# Recognizing a Strand Edge on a Bacillus Protein

An exposed β-strand edge offers backbone hydrogen bonds, but water satisfies those too. A binder must pair with the strand while also accommodating the greasy and charged side chains around it. The group-specific protein from Bacillus posed this problem for an 85-residue minibinder.

Target sequence, possibly a single domain: MKHIKSTLPIQLFEKKYFNIVIAGRTMATIEVLCFDENKYAAQAKIIETNKEISTAVCNPSCFKTLDDALQEIVSLIDEEIKDNDWVKKTIVNTK

Starting binder: SSDIMRNRFKPEDFAKVFGGKTYDEVTDDDVERGARELVRKYMPDVDPDDIDYDIRFDEDTDQVILDLTGPQGILASNLPNFLAN

Modelled complex:
């Protein structure tokens, strides 16, 4: 495959972006860092508080799939926002 | 107000970082020393004294969880260092 050239000792990694939306309101943003097809980590920001949460599996063990990293960060976000007043109100009002 | 970075270790990877000891063998001093070394290695701009540590074993995944808690905006900028070798 083609290499991207640089005169500096750089590393490139892809980011995938996700929003956590509950009843039309964005509650958090997610970035998944993708170093290659089996090396992932994730970070998130809780919109209301600006609290940042990150998760990785330490070297040499990494999250092996995007879904594993995403599931972990979503679970951490769930714990962070479960007691939020708007979230609780939305759960009560859900059909 | 505090940011969190969760690190997971398989047992074999935990031992490599924590002096060859398993989760059941580490003392509180071993954990503090190992966590400070992780901060020094992967977060060179962060003072280890600014970081709090929480460690536990997750029986569902057979992994050790080390949660680092620090001042807002400091931990997330260092996440790529954990993936880069």
């Amino acid at each position: 495959m083609k290499h991207i050239k640089s005169t500096l000792p750089i590393q490139l990694f892809e980011k995938k972006y996700f929003n956590i939306v509950i009843a039309g309101r964005t509650m958090a943003t997610i970035e998944v860092l993708c170093f290659d097809e089996n090396k992932y980590a994730a970070q998130a920001k809780i919109i209301e508080t600006n609290k940042e949460i990150s998760t990785a599996v330490c070297n040499p063990s990494c999250f092996k799939t995007l879904d594993d990293a995403l599931q972990e960060i979503v679970s951490l976000i769930d714990e962070e926002i479960k007691d939020n007043d708007w979230v609780k109100k939305t759960i009560v009002n859900t059909k | 107000s505090s940011d969190i970075m969760r690190n997971r270790f398989k047992p074999e990877d935990f031992a490599k970082v924590f002096g060859g000891k398993t989760y059941d063998e580490v003392t509180d001093d071993d954990v503090e020393r190992g966590a400070r070394e992780l901060v020094r290695k992967y977060m060179p701009d962060v003072d280890p004294d600014d970081i709090d540590y929480d460690i536990r074993f997750d029986e569902d995944t057979d992994q050790v969880i080390l949660d680092l808690t620090g001042p807002q905006g400091i931990l997330a900028s260092n996440l790529p260092n954990f993936l880069a070798n």

All structures and binding effects were computed with a model rather than measured.

Initially, the binder's first strand paired with target residues Glu52 to Cys58, while its third helix covered a hydrophobic patch around target Phe13, Leu33, Phe35 and Ala41. Each candidate was compared with its parent sequence, the best design up to that point.

## 1. I4M and F9Y

Predicted affinity stayed about level with I4M and F9Y. Met4 lost isoleucine's contact with target Lys51 but kept the backbone hydrogen bonds to Glu52 and Ser54. Tyr9, like phenylalanine, rested against target Cys58. Preserved strand pairing may explain the tolerance, but neither mutation was kept.

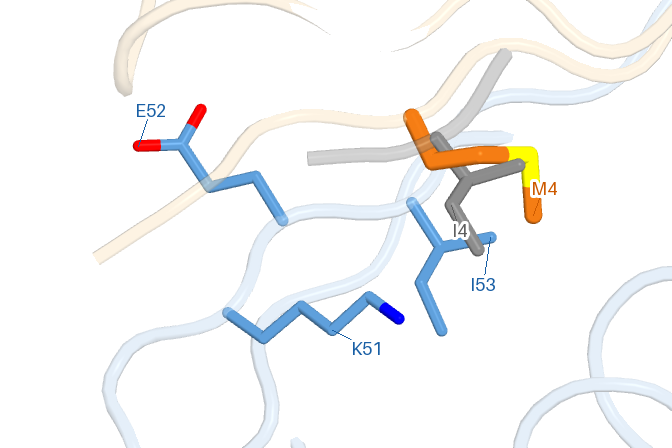
I4M beside target Lys51, Glu52 and Ile53, with the old side chain gray, the new one orange and target residues blue. Dashes in these pictures mark polar contacts in a single prediction; the text counts only contacts that most of the models share.

## 2. D3M and K16R

Following D3M and K16R, predicted binding was reduced, and the pair was dropped. Asp3 had hydrogen-bonded to the backbone of target Glu52 despite their like charges, whereas Lys16 had no stable target contact. The candidate could not be placed reliably, so the cause remained uncertain.

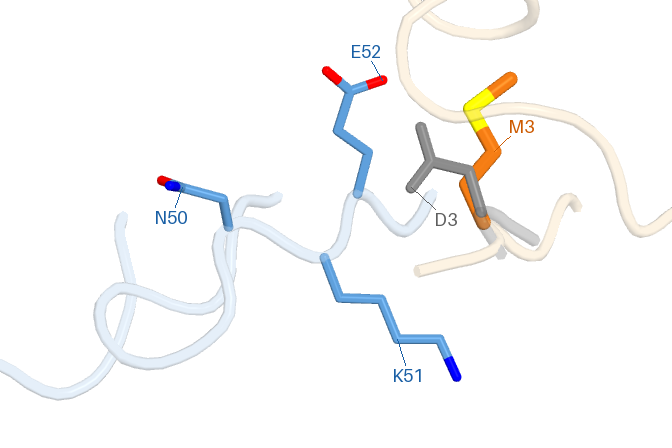
D3M near target Asn50, Lys51 and Glu52.

## 3. F9E and K10N

With F9E and K10N, the binder was expected to bind far less tightly, and the parent sequence stood. Phe9 had leaned on target Cys58, and Lys10 on target Ser61. No dependable complex emerged, but a carboxylate replacing an aromatic ring could be costly to shield from water.

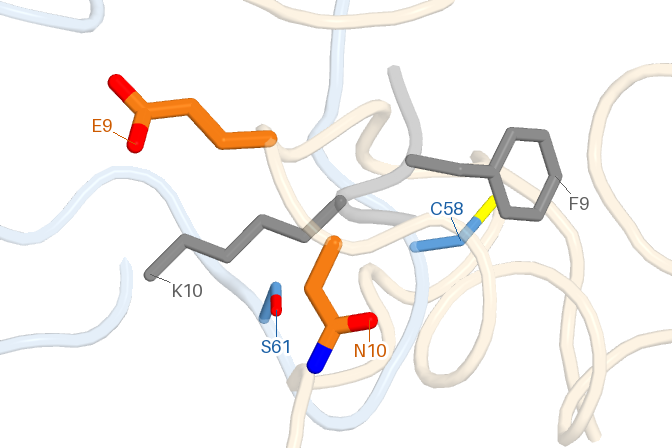
F9E and K10N overlaid on the parent's pose, with target Cys58 and Ser61.

## 4. G73R and P80Y

The G73R and P80Y variant probably bound far worse, according to the model, and was discarded. Gly73 had only grazed target Glu52, while Pro80 fitted against target Phe13 and Leu33. The new arrangement was uncertain. Tyrosine may have crowded the patch, or the binder's loop may have needed glycine's flexibility.

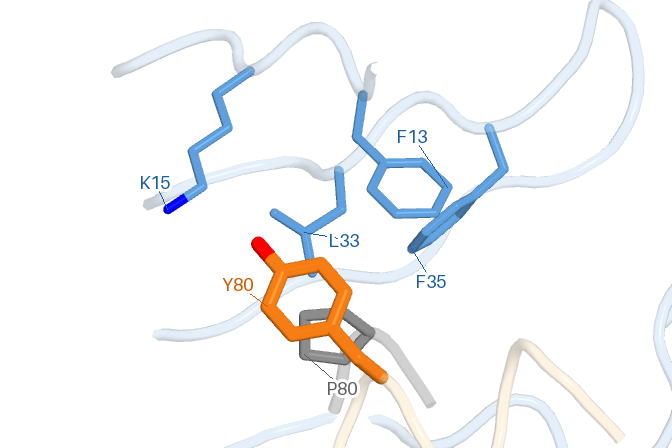
P80Y among target Phe13, Lys15, Leu33 and Phe35.

## 5. Q72N and L79F

In predicted binding, Q72N with L79F was a step backward from the parent sequence, which was retained. Leu79 had nestled among target Leu33, Ala41, Gln43 and Ser54, but Phe79 made no lasting contact, suggesting that the site suited a branched chain better than a broad ring. The shorter Asn72 lost glutamine's hydrogen bond to target Asn50, and binder Leu83 lost its backbone bond to target Lys39.

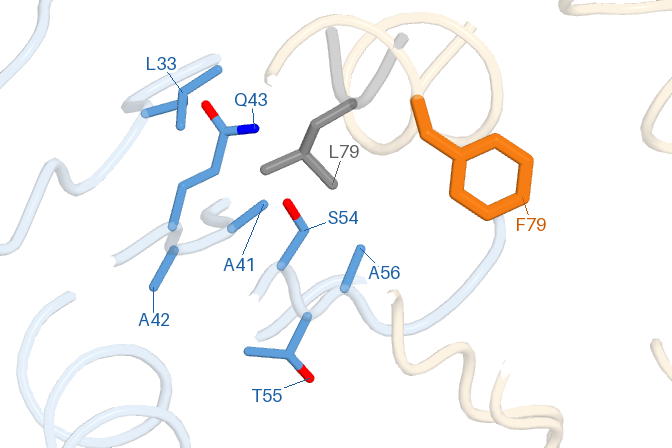
L79F with target Leu33, Ala41, Gln43 and Ser54.

## 6. R6H and K16L

With R6H and K16L applied, modelled binding fell sharply, and neither was adopted. Besides pairing with the strand, Arg6 had touched target Thr55 and Leu76 and formed a salt bridge with target Glu72. Lys16 had no regular partner. Histidine's shorter, mostly neutral side chain was a plausible cause, although no reliable structure confirmed this.

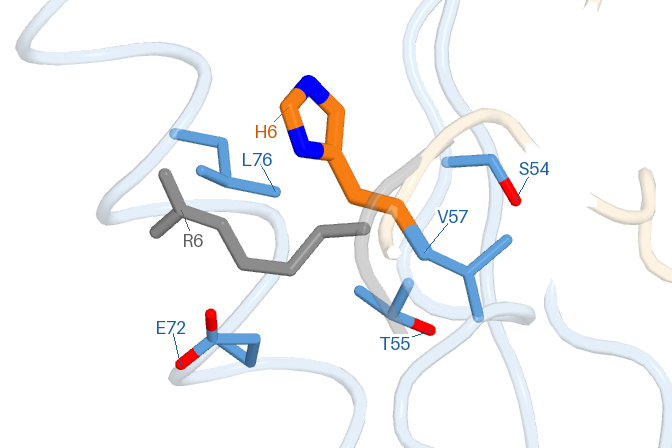
R6H near target Thr55, Glu72 and Leu76.

## 7. I4L and N78S

Predicted affinity rose with I4L and N78S, and this candidate became the parent sequence. Leu4 preserved the strand pairing and packed against target Ile53 instead of Lys51. Ser78, like asparagine, made no consistent target contact.

Elsewhere, binder Phe82 gained packing on target Ala56, and binder Leu83 on target Lys39. However, Arg6 lost its salt bridge and its packing on target Thr55, and Arg8 lost touch with target Val57. The third helix may have seated better, but neither mutation could be credited alone.

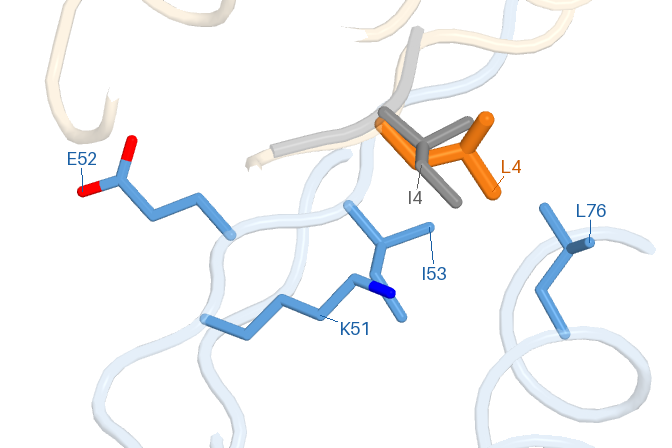
I4L with target Lys51, Glu52, Ile53 and Leu76.

## 8. L68M and Q72N

Following L68M and Q72N, computed binding weakened, so the parent sequence stayed. Binder position 68 did not engage the target before or after, while Asn72 gave up the hydrogen bond to target Asn50. The third helix gained a backbone bond to target Gln43 but lost contacts with target Leu33, Lys39 and Ala42. An indirect disturbance of helix packing was one possible explanation.

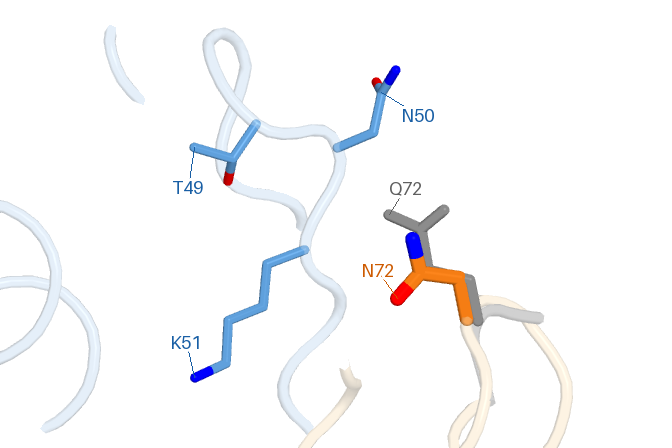
Q72N beside target Thr49, Asn50 and Lys51.

## 9. R6K and N7V

With R6K and N7V, the binder was expected to bind more tightly, and both were carried forward. Lys6 kept the backbone bonds and the contact with target Leu76, and formed a salt bridge with target Glu72. Val7 lay against target Cys58, as asparagine had. Binder Arg8 and Leu79 regained packing on target Val57 and Ser54, respectively, and binder Phe82 added a backbone bond to target Asn59.

Valine favors β-strands and suits a nonpolar neighbor, which may have helped, though its effect was not isolated.

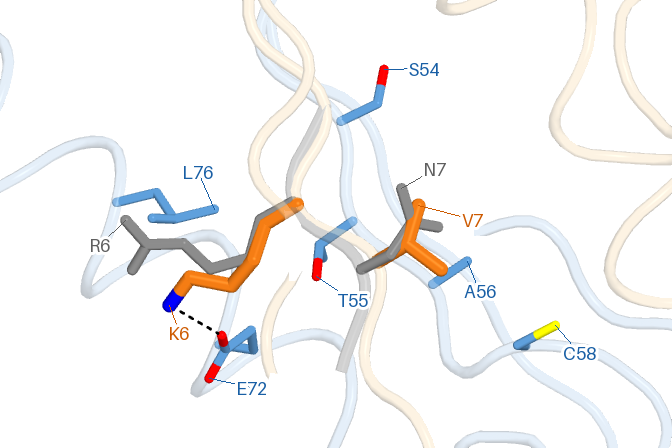
R6K and N7V with target Ser54, Ala56, Cys58, Glu72 and Leu76.

## 10. S1Q and P80I

The S1Q and P80I variant was predicted to bind far worse and was set aside. Ser1 had no settled contact, whereas Pro80 had met target Phe13 and Leu33. No trustworthy pose was found. Since isoleucine is also nonpolar, proline's compact shape or backbone constraint may have mattered more than hydrophobicity.

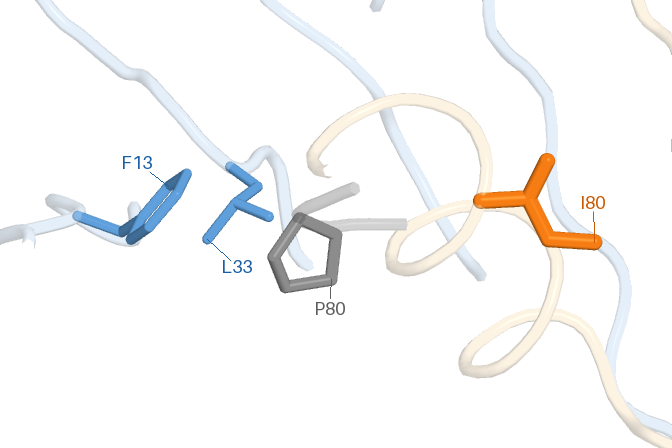
P80I overlaid on the parent's pose, with target Phe13 and Leu33.

## 11. M5H and L79Q

For modelled binding, M5H with L79Q was a large step backward and was not kept. Met5 had touched target Ser54, as had Leu79, which also covered target Ala41, Ala42 and Gln43. The new contacts could not be assigned, but making both side chains more polar plausibly weakened this shared packing.

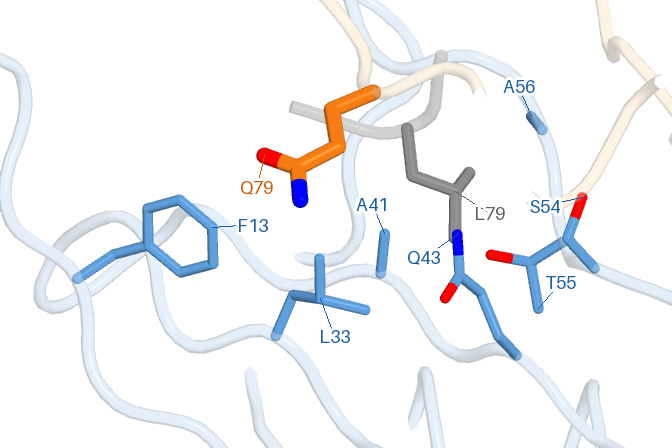
L79Q among target Leu33, Ala41, Gln43 and Ser54.

## 12. R8D and L38P

With R8D and L38P applied, binding was predicted to be greatly reduced, and both were rejected. Arg8 had paired with the backbone of target Ala56 and Cys58, lain across Val57 and formed a salt bridge with Glu72. Aspartate could repel that glutamate. Leu38 had scarcely reached the target, but proline could break the binder's second helix. Either might explain why no convincing complex appeared.

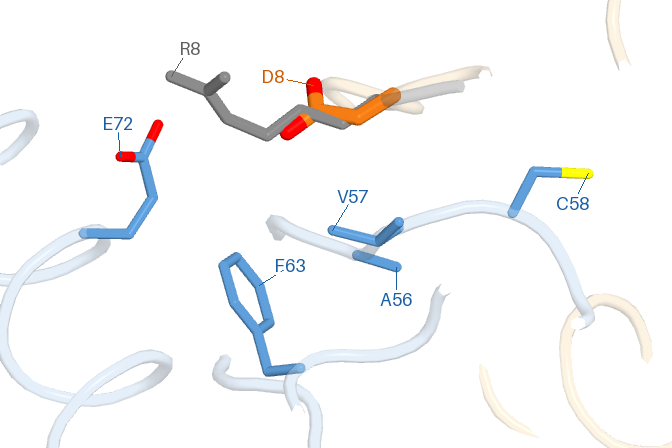
R8D near target Ala56, Val57, Cys58 and Glu72.

## 13. F82T and A84R

Predicted affinity dropped steeply with F82T and A84R, leaving the parent sequence in place. Phe82 had covered target Ala56 and made a backbone bond to Asn59, while Ala84 touched target Phe35. The binding geometry became uncertain, perhaps because the pair removed aromatic surface and added charge beside a hydrophobic patch.

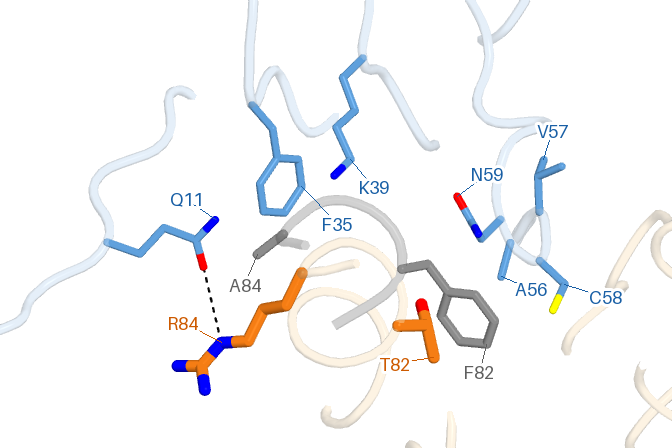
F82T and A84R with target Phe35, Ala56 and Asn59.

## 14. D3W and D13Y

Following D3W and D13Y, computed binding was much weaker, and neither was retained. Asp3 had bonded to target Glu52 at one end of the paired strand. Beyond the other end, Asp13 had touched target Pro60 and hydrogen-bonded to Ser61. Bulky aromatics may have fitted these polar sites poorly, although the model could not place them with confidence.

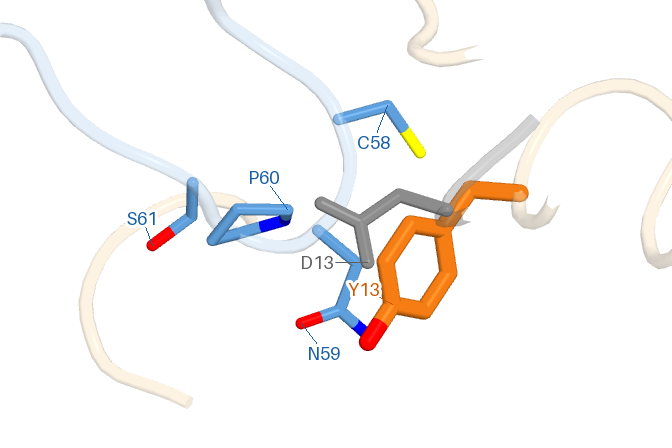
D13Y beside target Cys58, Asn59, Pro60 and Ser61.

## 15. L4I and D13E

With L4I and D13E, the binder was expected to bind about as tightly, so the parent sequence was unchanged. Ile4 regained contact with target Lys51 and kept its backbone bonds. Glu13 preserved the interactions with target Pro60 and Ser61 and also reached Asn59. Binder Lys6 lost its salt bridge, and Leu79 its contact with target Gln43. Both conservative mutations seemed tolerated, though opposing effects could have cancelled.

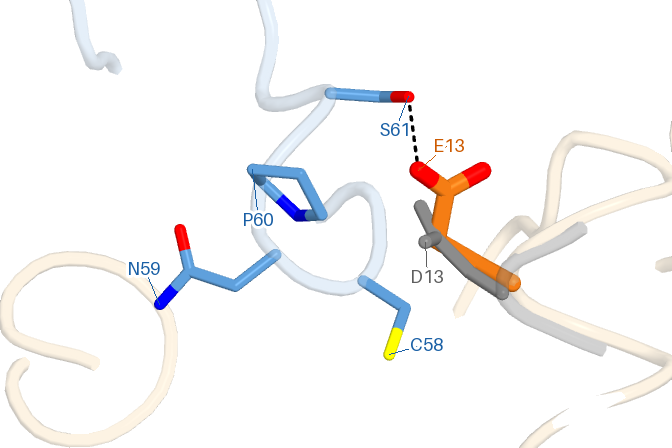
D13E beside target Asn59, Pro60 and Ser61.

## 16. K6R and Q72N

The K6R and Q72N variant probably bound better, by the model's estimate, and became the parent sequence. Arg6 kept the backbone bonds and the packing on target Leu76 but lacked lysine's salt bridge to target Glu72. Binder Asn72 lost the hydrogen bond to target Asn50.

The contacts did not explain the gain, but evidently neither lost interaction was essential. Q72N had also appeared in candidates 5 and 8, so their setbacks may have come from L79F and L68M.

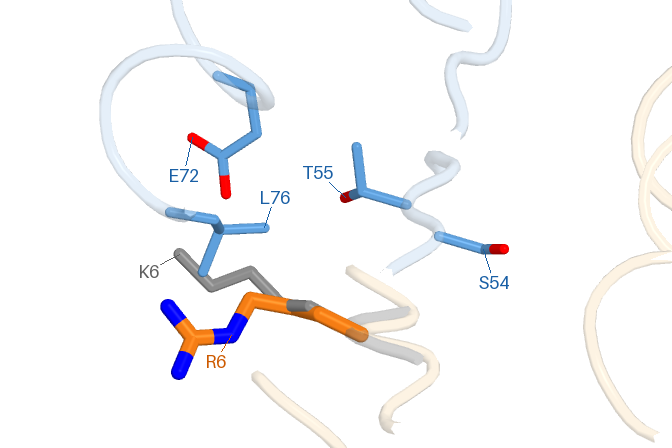
K6R with target Ser54, Thr55, Glu72 and Leu76.

## 17. D3Y and D13H

In predicted binding, D3Y with D13H fell far behind the parent sequence and was discarded. Tyr3 hydrogen-bonded to target Ser54 instead of Glu52, and His13 to the backbone of target Cys58 and Asn59 instead of to Ser61. Binder Leu83 gained contact with target Ala56, but binder Lys10, Tyr42 and Leu79 lost target Ser61, Cys58 and Ala41, respectively. The new bonds apparently did not compensate for replacing the aspartates.

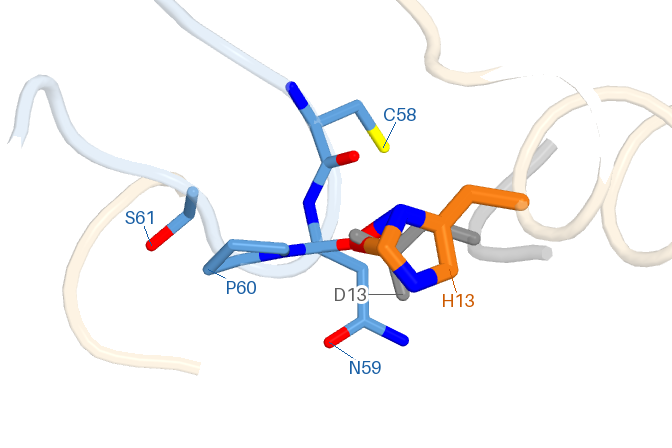
D13H beside target Cys58, Asn59, Pro60 and Ser61.

## What this target asks of a binder

Candidate 16 was the best design, predicted to bind far better than the start and with a confidently modelled interface. It carried I4L, N7V, Q72N and N78S.

Final binder: SSDLMRVRFKPEDFAKVFGGKTYDEVTDDDVERGARELVRKYMPDVDPDDIDYDIRFDEDTDQVILDLTGPNGILASSLPNFLAN

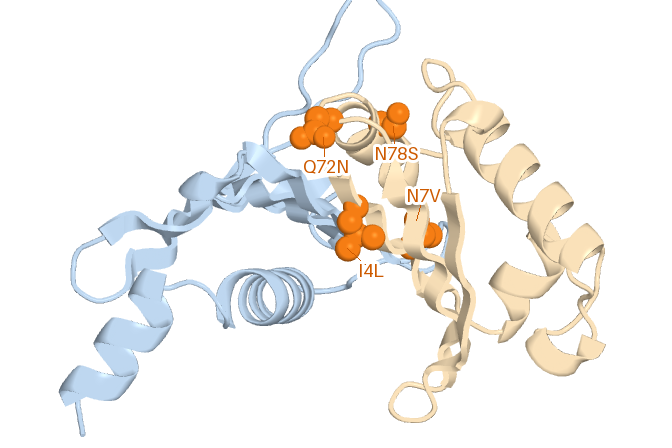
The final complex, with the target pale blue, the binder pale orange and side chains that differ from the start as orange spheres.

The predictions favored a binder strand paired with target Glu52 to Cys58, bearing nonpolar residues at positions 4, 5 and 7 and an aromatic at 9. Long, basic side chains suited positions 6 and 8, near target Leu76 and Glu72. At the flanks, the best designs kept Asp3 and an acidic residue at 13 that could hydrogen-bond to target Ser61.

On the third helix, they favored closely fitting nonpolar side chains: Leu79, Pro80, Phe82, Leu83 and Ala84. They disfavored candidates with an aromatic or polar residue at 79, a replacement for Pro80, aromatics at 3 and 13, acids at 8 or 9, or threonine at 82 with arginine at 84. Because every candidate carried paired mutations, each preference for a single position remained an inference.